User: How can a binder grip a surface where small hydrophobic patches lie among charged side chains that prefer water? My target is a thioredoxin domain-containing protein from Aspergillus.

Target: MPVREVNTFQEFQEIINKDTPSVFDFCTDGCSSCKATSPRFEHLAEDIEGPEFYKLNVEKVPDAAHEAGITAMPTFITFKNGAKMDELIGAEPHRLQAFVEGAAKM

Starting minibinder: MKLEELMERLKELMNLFKEKAKEAEEAGDEKRFYKYYFPFLAVKQNHEETEKLAEKDIEAAKERLKRLIKKWAKIAEKLEKEQ

Computed backbone of the complex, before any changes:
Amino acid sequence: MPVREVNTFQEFQEIINKDTPSVFDFCTDGCSSCKATSPRFEHLAEDIEGPEFYKLNVEKVPDAAHEAGITAMPTFITFKNGAKMDELIGAEPHRLQAFVEGAAKM
Amino acid sequence: MKLEELMERLKELMNLFKEKAKEAEEAGDEKRFYKYYFPFLAVKQNHEETEKLAEKDIEAAKERLKRLIKKWAKIAEKLEKEQ
Repeated sequence: MPVREVNTFQEFQEIINKDTPSVFDFCTDGCSSCKATSPRFEHLAEDIEGPEFYKLNVEKVPDAAHEAGITAMPTFITFKNGAKMDELIGAEPHRLQAFVEGAAKM
Repeated sequence: MKLEELMERLKELMNLFKEKAKEAEEAGDEKRFYKYYFPFLAVKQNHEETEKLAEKDIEAAKERLKRLIKKWAKIAEKLEKEQ
């Protein structure tokens, strides 16, 4: 599935409350570390079935960034039924596959 | 309450978050900076949006402002306790 951009807080709230696991890439423009990990995240979204895949610009949707507890970028979070299920903080592309595979088993 | 009083109360919260984020930045505390910076940006957006709403519907703007003030005052209190 293609990675979809989330542009509003209402949209964020609707997505995280779904029963389907949703994996978010929290980033900002001009983040070198985010640019280093985004291609891997997009590739995994094409390869791994089950979860939905999203990206969110923390400066465009700061309410969502606050609610998710973002303090470093990039941060990847899996949500399901309104709960934060798992979190990967920082630019560690070699750990992304296991993170996404974990979300697929939820 | 009058619209302008509600707008000013929201602006006070915005400025509180801005000041706390600045203090954290000057202290080199990146984690605490983001804990205040994102609320600052969110309240700034809320303030701009409610100004525009008030041009169309003053009572709707007042109701939204009351909810926002309650929300962000509670968050400010929580963040202060975490220090």

Model: It has to cover the patches without burying unpaired charges. Here the binder's second helix lies across the target from Val58 to Met73, and its third helix reaches target His66. All structures and outcomes here are computed predictions, unverified by measurement.

User: The first step puts tryptophan in place of Tyr37, which hydrogen-bonds to target Glu59, and aspartate in place of Ala42, which rests on target Pro62 and Asp63. The effect on binding?

Model: A large predicted loss, with no reliable placement of the binder. Aspartate may crowd and repel target Asp63, though either substitution could be responsible. The start remains the parent sequence, the design each step builds on.

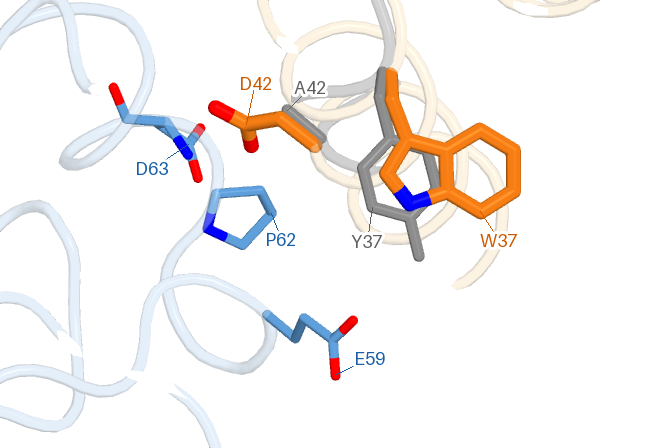
Trp37 and Asp42 overlaid on the parent's pose near target Glu59, Pro62 and Asp63, with old side chains gray, new ones orange and target residues blue. Dashes in these pictures mark polar contacts in a single prediction; only those that persist from model to model count as bonds in the text.

User: Is it favourable to put glycine in place of Asn46, which grazes target Asp63, and asparagine in place of Ile75, which lies against target His66?

Model: It is predicted to be about neutral, so neither is kept. Asn75 hydrogen-bonds to target His66, and binder Gln45 gains a bond to the backbone of target Glu59. These gains may offset glycine's cost to the helix.

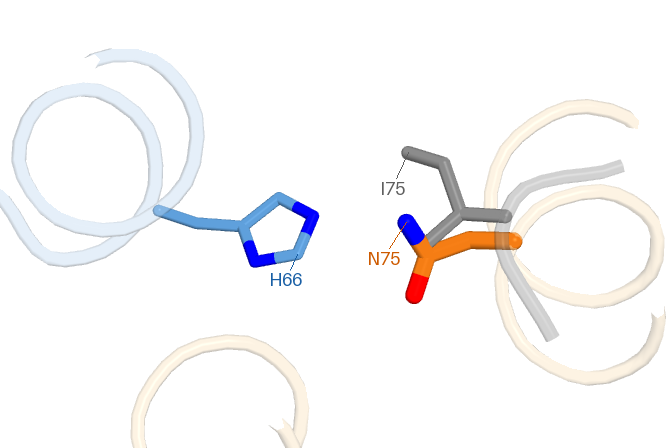
Asparagine in place of Ile75, beside target His66.

User: Any penalty from phenylalanine in place of Tyr34, which covers target Thr71 and Met73, with glutamate in place of Ala42, over target Pro62 and Asp63?

Model: Yes, a heavy predicted penalty, and no convincing complex. An acid again faces target Asp63, but the lost hydroxyl could also matter.

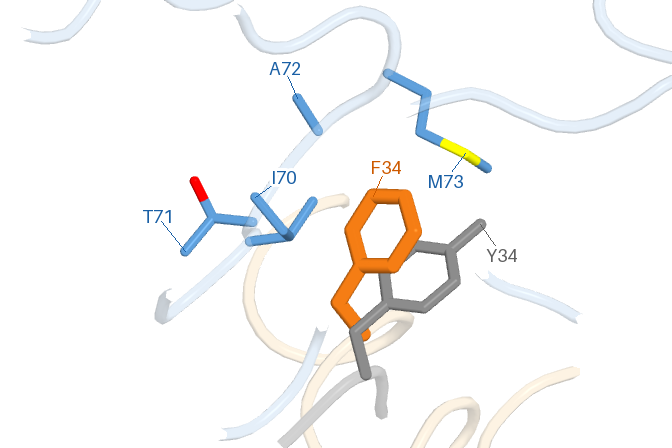
Phenylalanine in place of Tyr34, near target Thr71 and Met73.

User: Binder Gln45 hydrogen-bonds to the backbone of target Lys60 and, like Ala42, touches target Pro62. Is binding looser with asparagine in place of Ala42 and tryptophan in place of Gln45?

Model: Yes, it is expected to be far looser, with the binder's position uncertain. Neither adds charge, so bulk or the lost glutamine bond is a likelier cause.

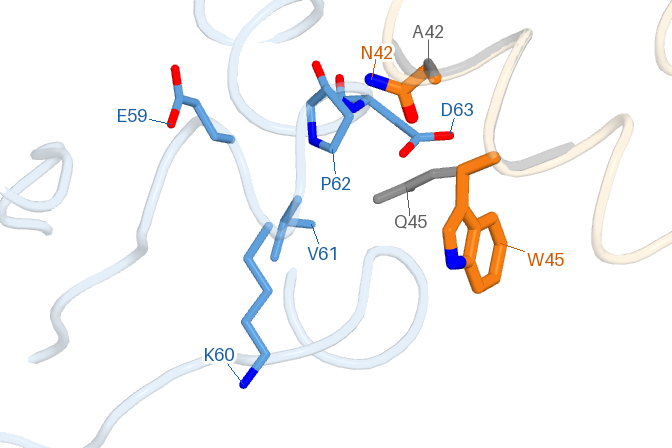
Asn42 and Trp45 overlaid on the parent's pose, near target Lys60, Pro62 and Asp63.

User: Take glutamate in place of Lys18, on the first helix without lasting target contact, and valine in place of Ile75, against target His66. Recognition suffers: true?

Model: Not true; predicted recognition improves, and this becomes the parent sequence. Val75 still meets target His66 and Glu18 has no stable target partner, so the contacts don't explain the gain.

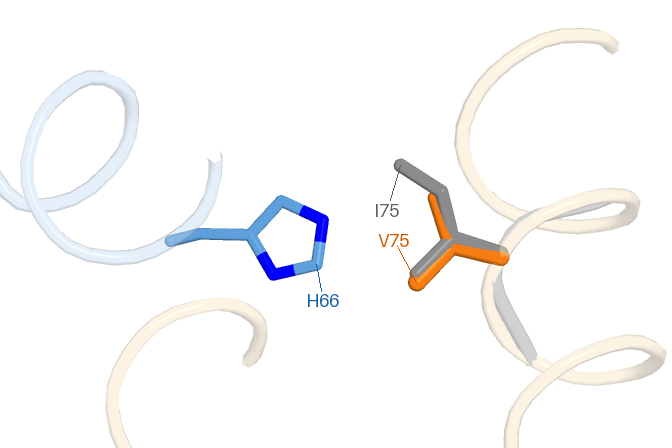
Valine in place of Ile75, beside target His66.

User: How does binding shift with alanine in place of Lys31, which touches target Thr71, and glutamate in place of Gln45, the partner of target Lys60?

Model: Downward, in the prediction. Ala31 keeps its contact, binder Lys35 joins it on target Thr71, and binder Lys71 gains a salt bridge to target Asp63. But Glu45 only brushes target Lys60 and Pro62, probably because it cannot donate a hydrogen bond to the backbone.

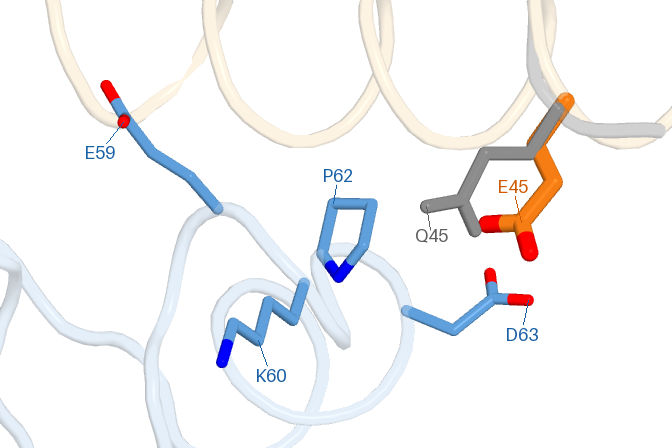
Glutamate in place of Gln45, near target Lys60 and Pro62.

User: What about serine in place of Tyr34, on target Thr71 and Met73, with asparagine in place of Pro39, on target His66?

Model: That greatly impairs modelled binding, leaving no trustworthy arrangement. Swapping two rings for small polar groups plausibly removes needed packing surface.

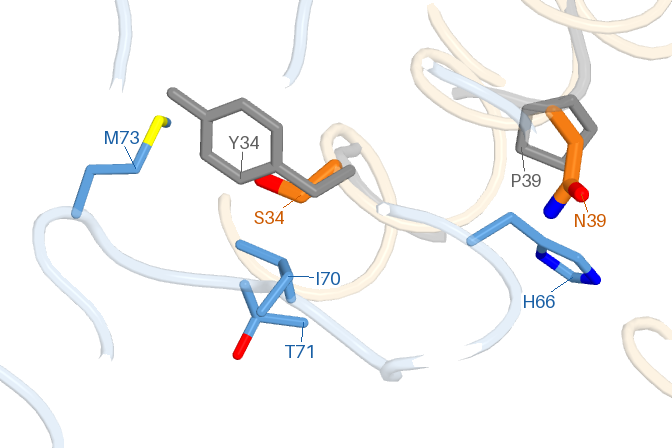
Ser34 and Asn39 overlaid on the parent's pose, near target His66, Thr71 and Met73.

User: Is methionine in place of Ala42, over target Pro62 and Asp63, favourable alongside serine in place of Lys71, which skims target Phe9 and Asp63?

Model: No, the pair is predicted to be very unfavourable, with no clear docking. Even a nonpolar replacement may be too big at binder position 42, although losing lysine clouds that inference.

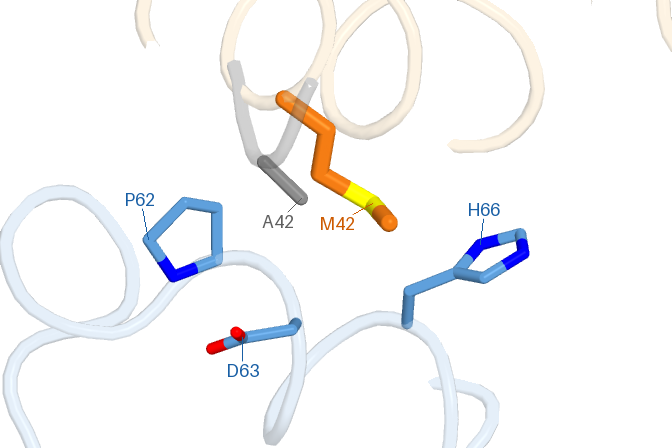
Methionine in place of Ala42, near target Pro62, Asp63 and His66.

User: Any cost to threonine in place of Pro39, against target His66, and glycine in place of Gln45, bonded to target Lys60?

Model: Yes, a large computed cost, and the complex is poorly defined. Glycine removes the bonding side chain and may loosen the helix; threonine's share is unknown.

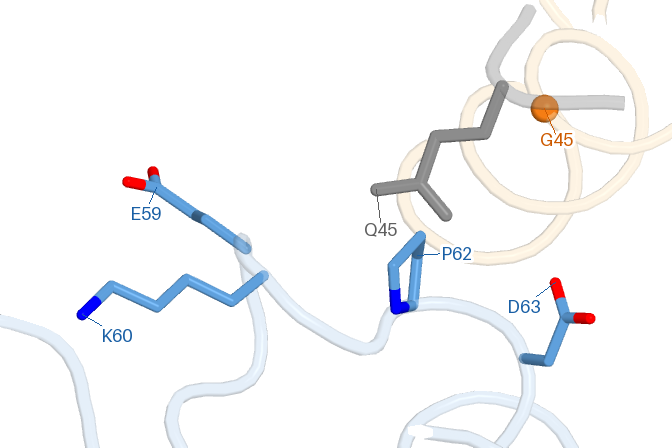
Glycine in place of Gln45, near target Lys60 and Pro62.

User: Is the target held less tightly with lysine in place of Ala42 and phenylalanine in place of Gln45, both neighbours of target Pro62?

Model: Yes, far less tightly by prediction, with no dependable fit. Lysine could in principle pair with target Asp63, so this again suggests limited room, though the glutamine is also gone.

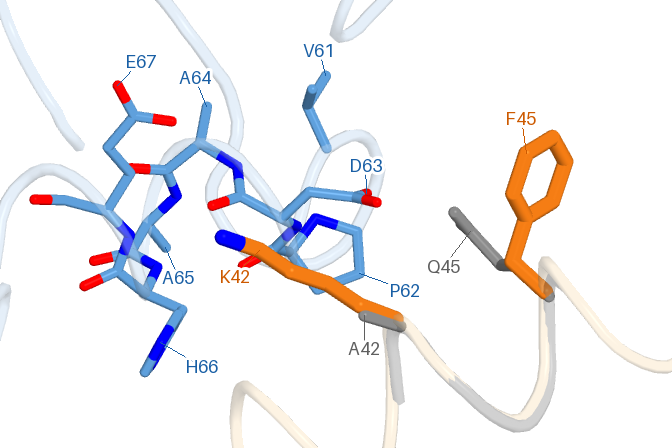
Lys42 and Phe45 overlaid on the parent's pose, near target Pro62, Asp63 and His66.

User: Consider aspartate in place of Tyr34, on target Thr71 and Met73, and glutamate in place of Lys35, which scarcely reaches target His66. Is it true that recognition weakens?

Model: True, predicted recognition weakens sharply, and no credible complex emerges. A short acid is probably a poor substitute for a ring against methionine, and Glu35 may contribute.

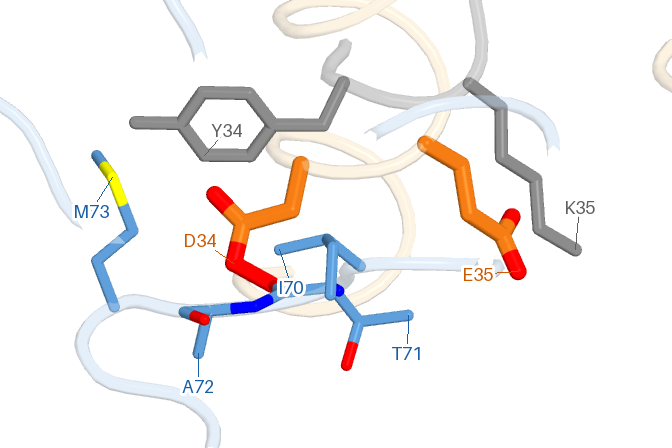
Aspartate in place of Tyr34 and glutamate in place of Lys35, with target Thr71 and Met73.

User: Does binding move with glutamate in place of Lys71, lightly touching target Phe9 and Asp63, and leucine in place of Val75, on target His66?

Model: It is computed to fall steeply. Leu75 still meets the histidine, while Glu71 has no lasting contact. Repulsion from target Asp63 is plausible, but isn't isolated here.

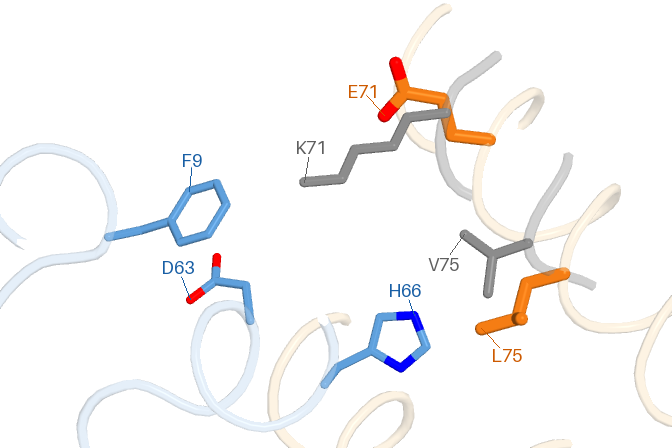
Glutamate in place of Lys71 and leucine in place of Val75, with target Phe9, Asp63 and His66.

User: And methionine in place of Lys31, on target Thr71, with tyrosine in place of Leu41, on target Glu59 and Pro62?

Model: Predicted binding suffers badly, and the binder finds no settled position. The rigid ring may not fit against that stretch of the target, though methionine could share the blame.

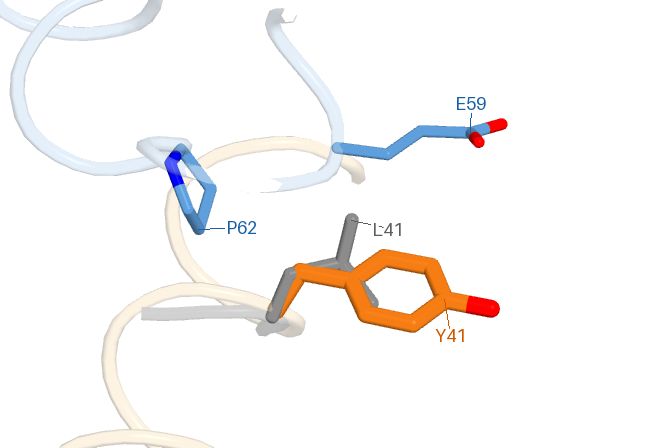
Tyrosine in place of Leu41, near target Glu59 and Pro62.

User: Is it favourable to have alanine in place of Leu41, on target Glu59 and Pro62, with tyrosine in place of Asn46, which grazes target Asp63?

Model: Yes, strongly favourable in the prediction, and both enter the parent sequence. Ala41 touches only target Pro62. Tyr46 lies against target Asp63 and hydrogen-bonds to it, while binder Lys71 gains a salt bridge to the same acid. Tyrosine's reach probably helps, and alanine may let the helix settle, but their contributions aren't separated.

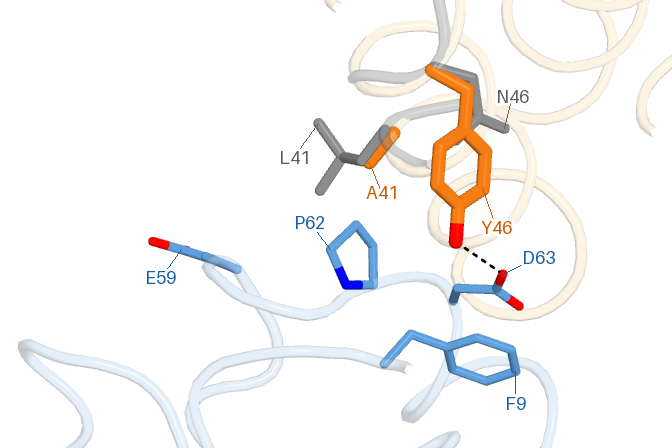
Alanine in place of Leu41 and tyrosine in place of Asn46, with target Glu59, Pro62 and Asp63.

User: Any penalty from valine in place of Pro39, on target His66, and leucine in place of Ala41, on target Pro62?

Model: Yes, a predicted penalty. Val39 keeps the histidine contact and Leu41 regains target Glu59, but binder Phe38 loses target Pro62 and binder Val75 loses target His66. The substitutions may nudge the helices out of their fit.

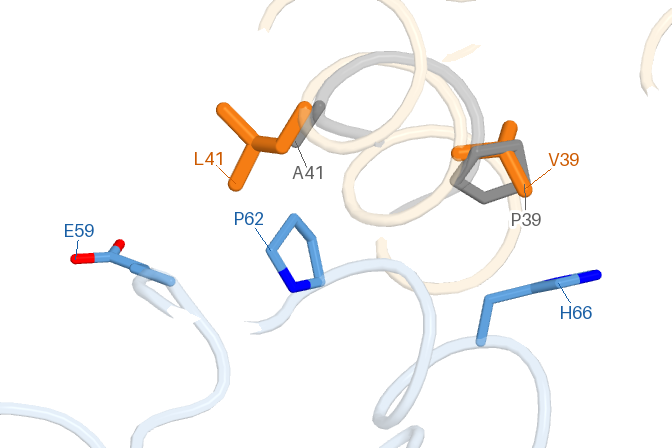
Valine in place of Pro39 and leucine in place of Ala41, with target Glu59, Pro62 and His66.

User: Is the grip weaker with phenylalanine in place of Tyr34, on target Thr71 and Met73, and asparagine in place of Gln45, bonded to target Lys60?

Model: Yes, much weaker as modelled. Phe34 keeps both contacts, but Asn45 merely brushes target Pro62, and binder Lys71 loses its salt bridge. Asparagine seems too short for the backbone bond, though a role for tyrosine's hydroxyl isn't excluded.

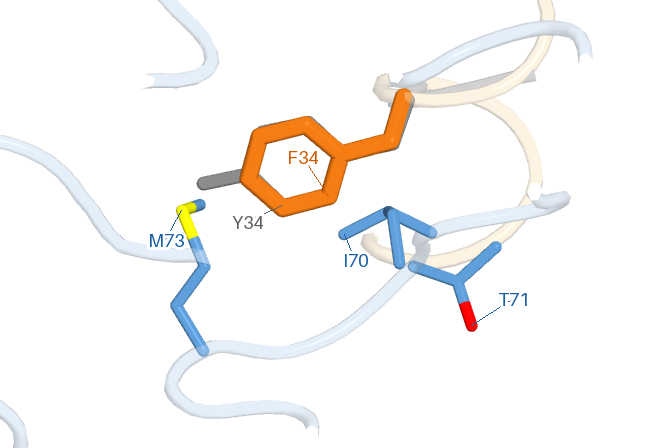
Phenylalanine in place of Tyr34, with target Ile70, Thr71 and Met73.

User: Which design is best overall?

Model: The one carrying Glu18, Ala41, Tyr46 and Val75. It is predicted to bind far better than the start, with a confidently modelled interface.

Its sequence: MKLEELMERLKELMNLFEEKAKEAEEAGDEKRFYKYYFPFAAVKQYHEETEKLAEKDIEAAKERLKRLIKKWAKVAEKLEKEQ

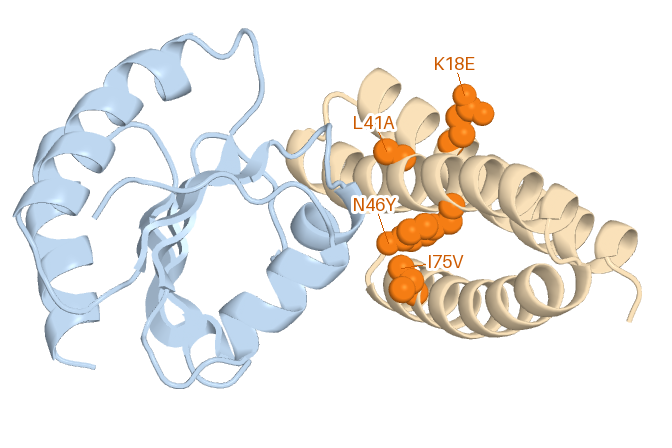
The whole final complex, target pale blue and binder pale orange, with side chains that differ from the start as orange spheres.

User: What does this target want from a binder?

Model: The predictions favour a close-fitting helix with aromatic anchors: Phe38 across target Val58, Pro62, Ala65, His66 and Ile70, and Tyr34 on target Thr71 and Met73, with binder Lys31 alongside. Binder Pro39, Trp72 and Val75 supply nonpolar surface around target His66, while small alanines at 41 and 42 sit over target Pro62.

They also favour polar side chains with enough reach: Gln45 to the backbone of target Lys60, and Tyr46 and Lys71 to target Asp63. They disfavour enlarging Ala42, replacing Gln45, Pro39 or Tyr34, and placing acids opposite target Asp63. Since every step pairs two substitutions, each single-position preference remains an inference.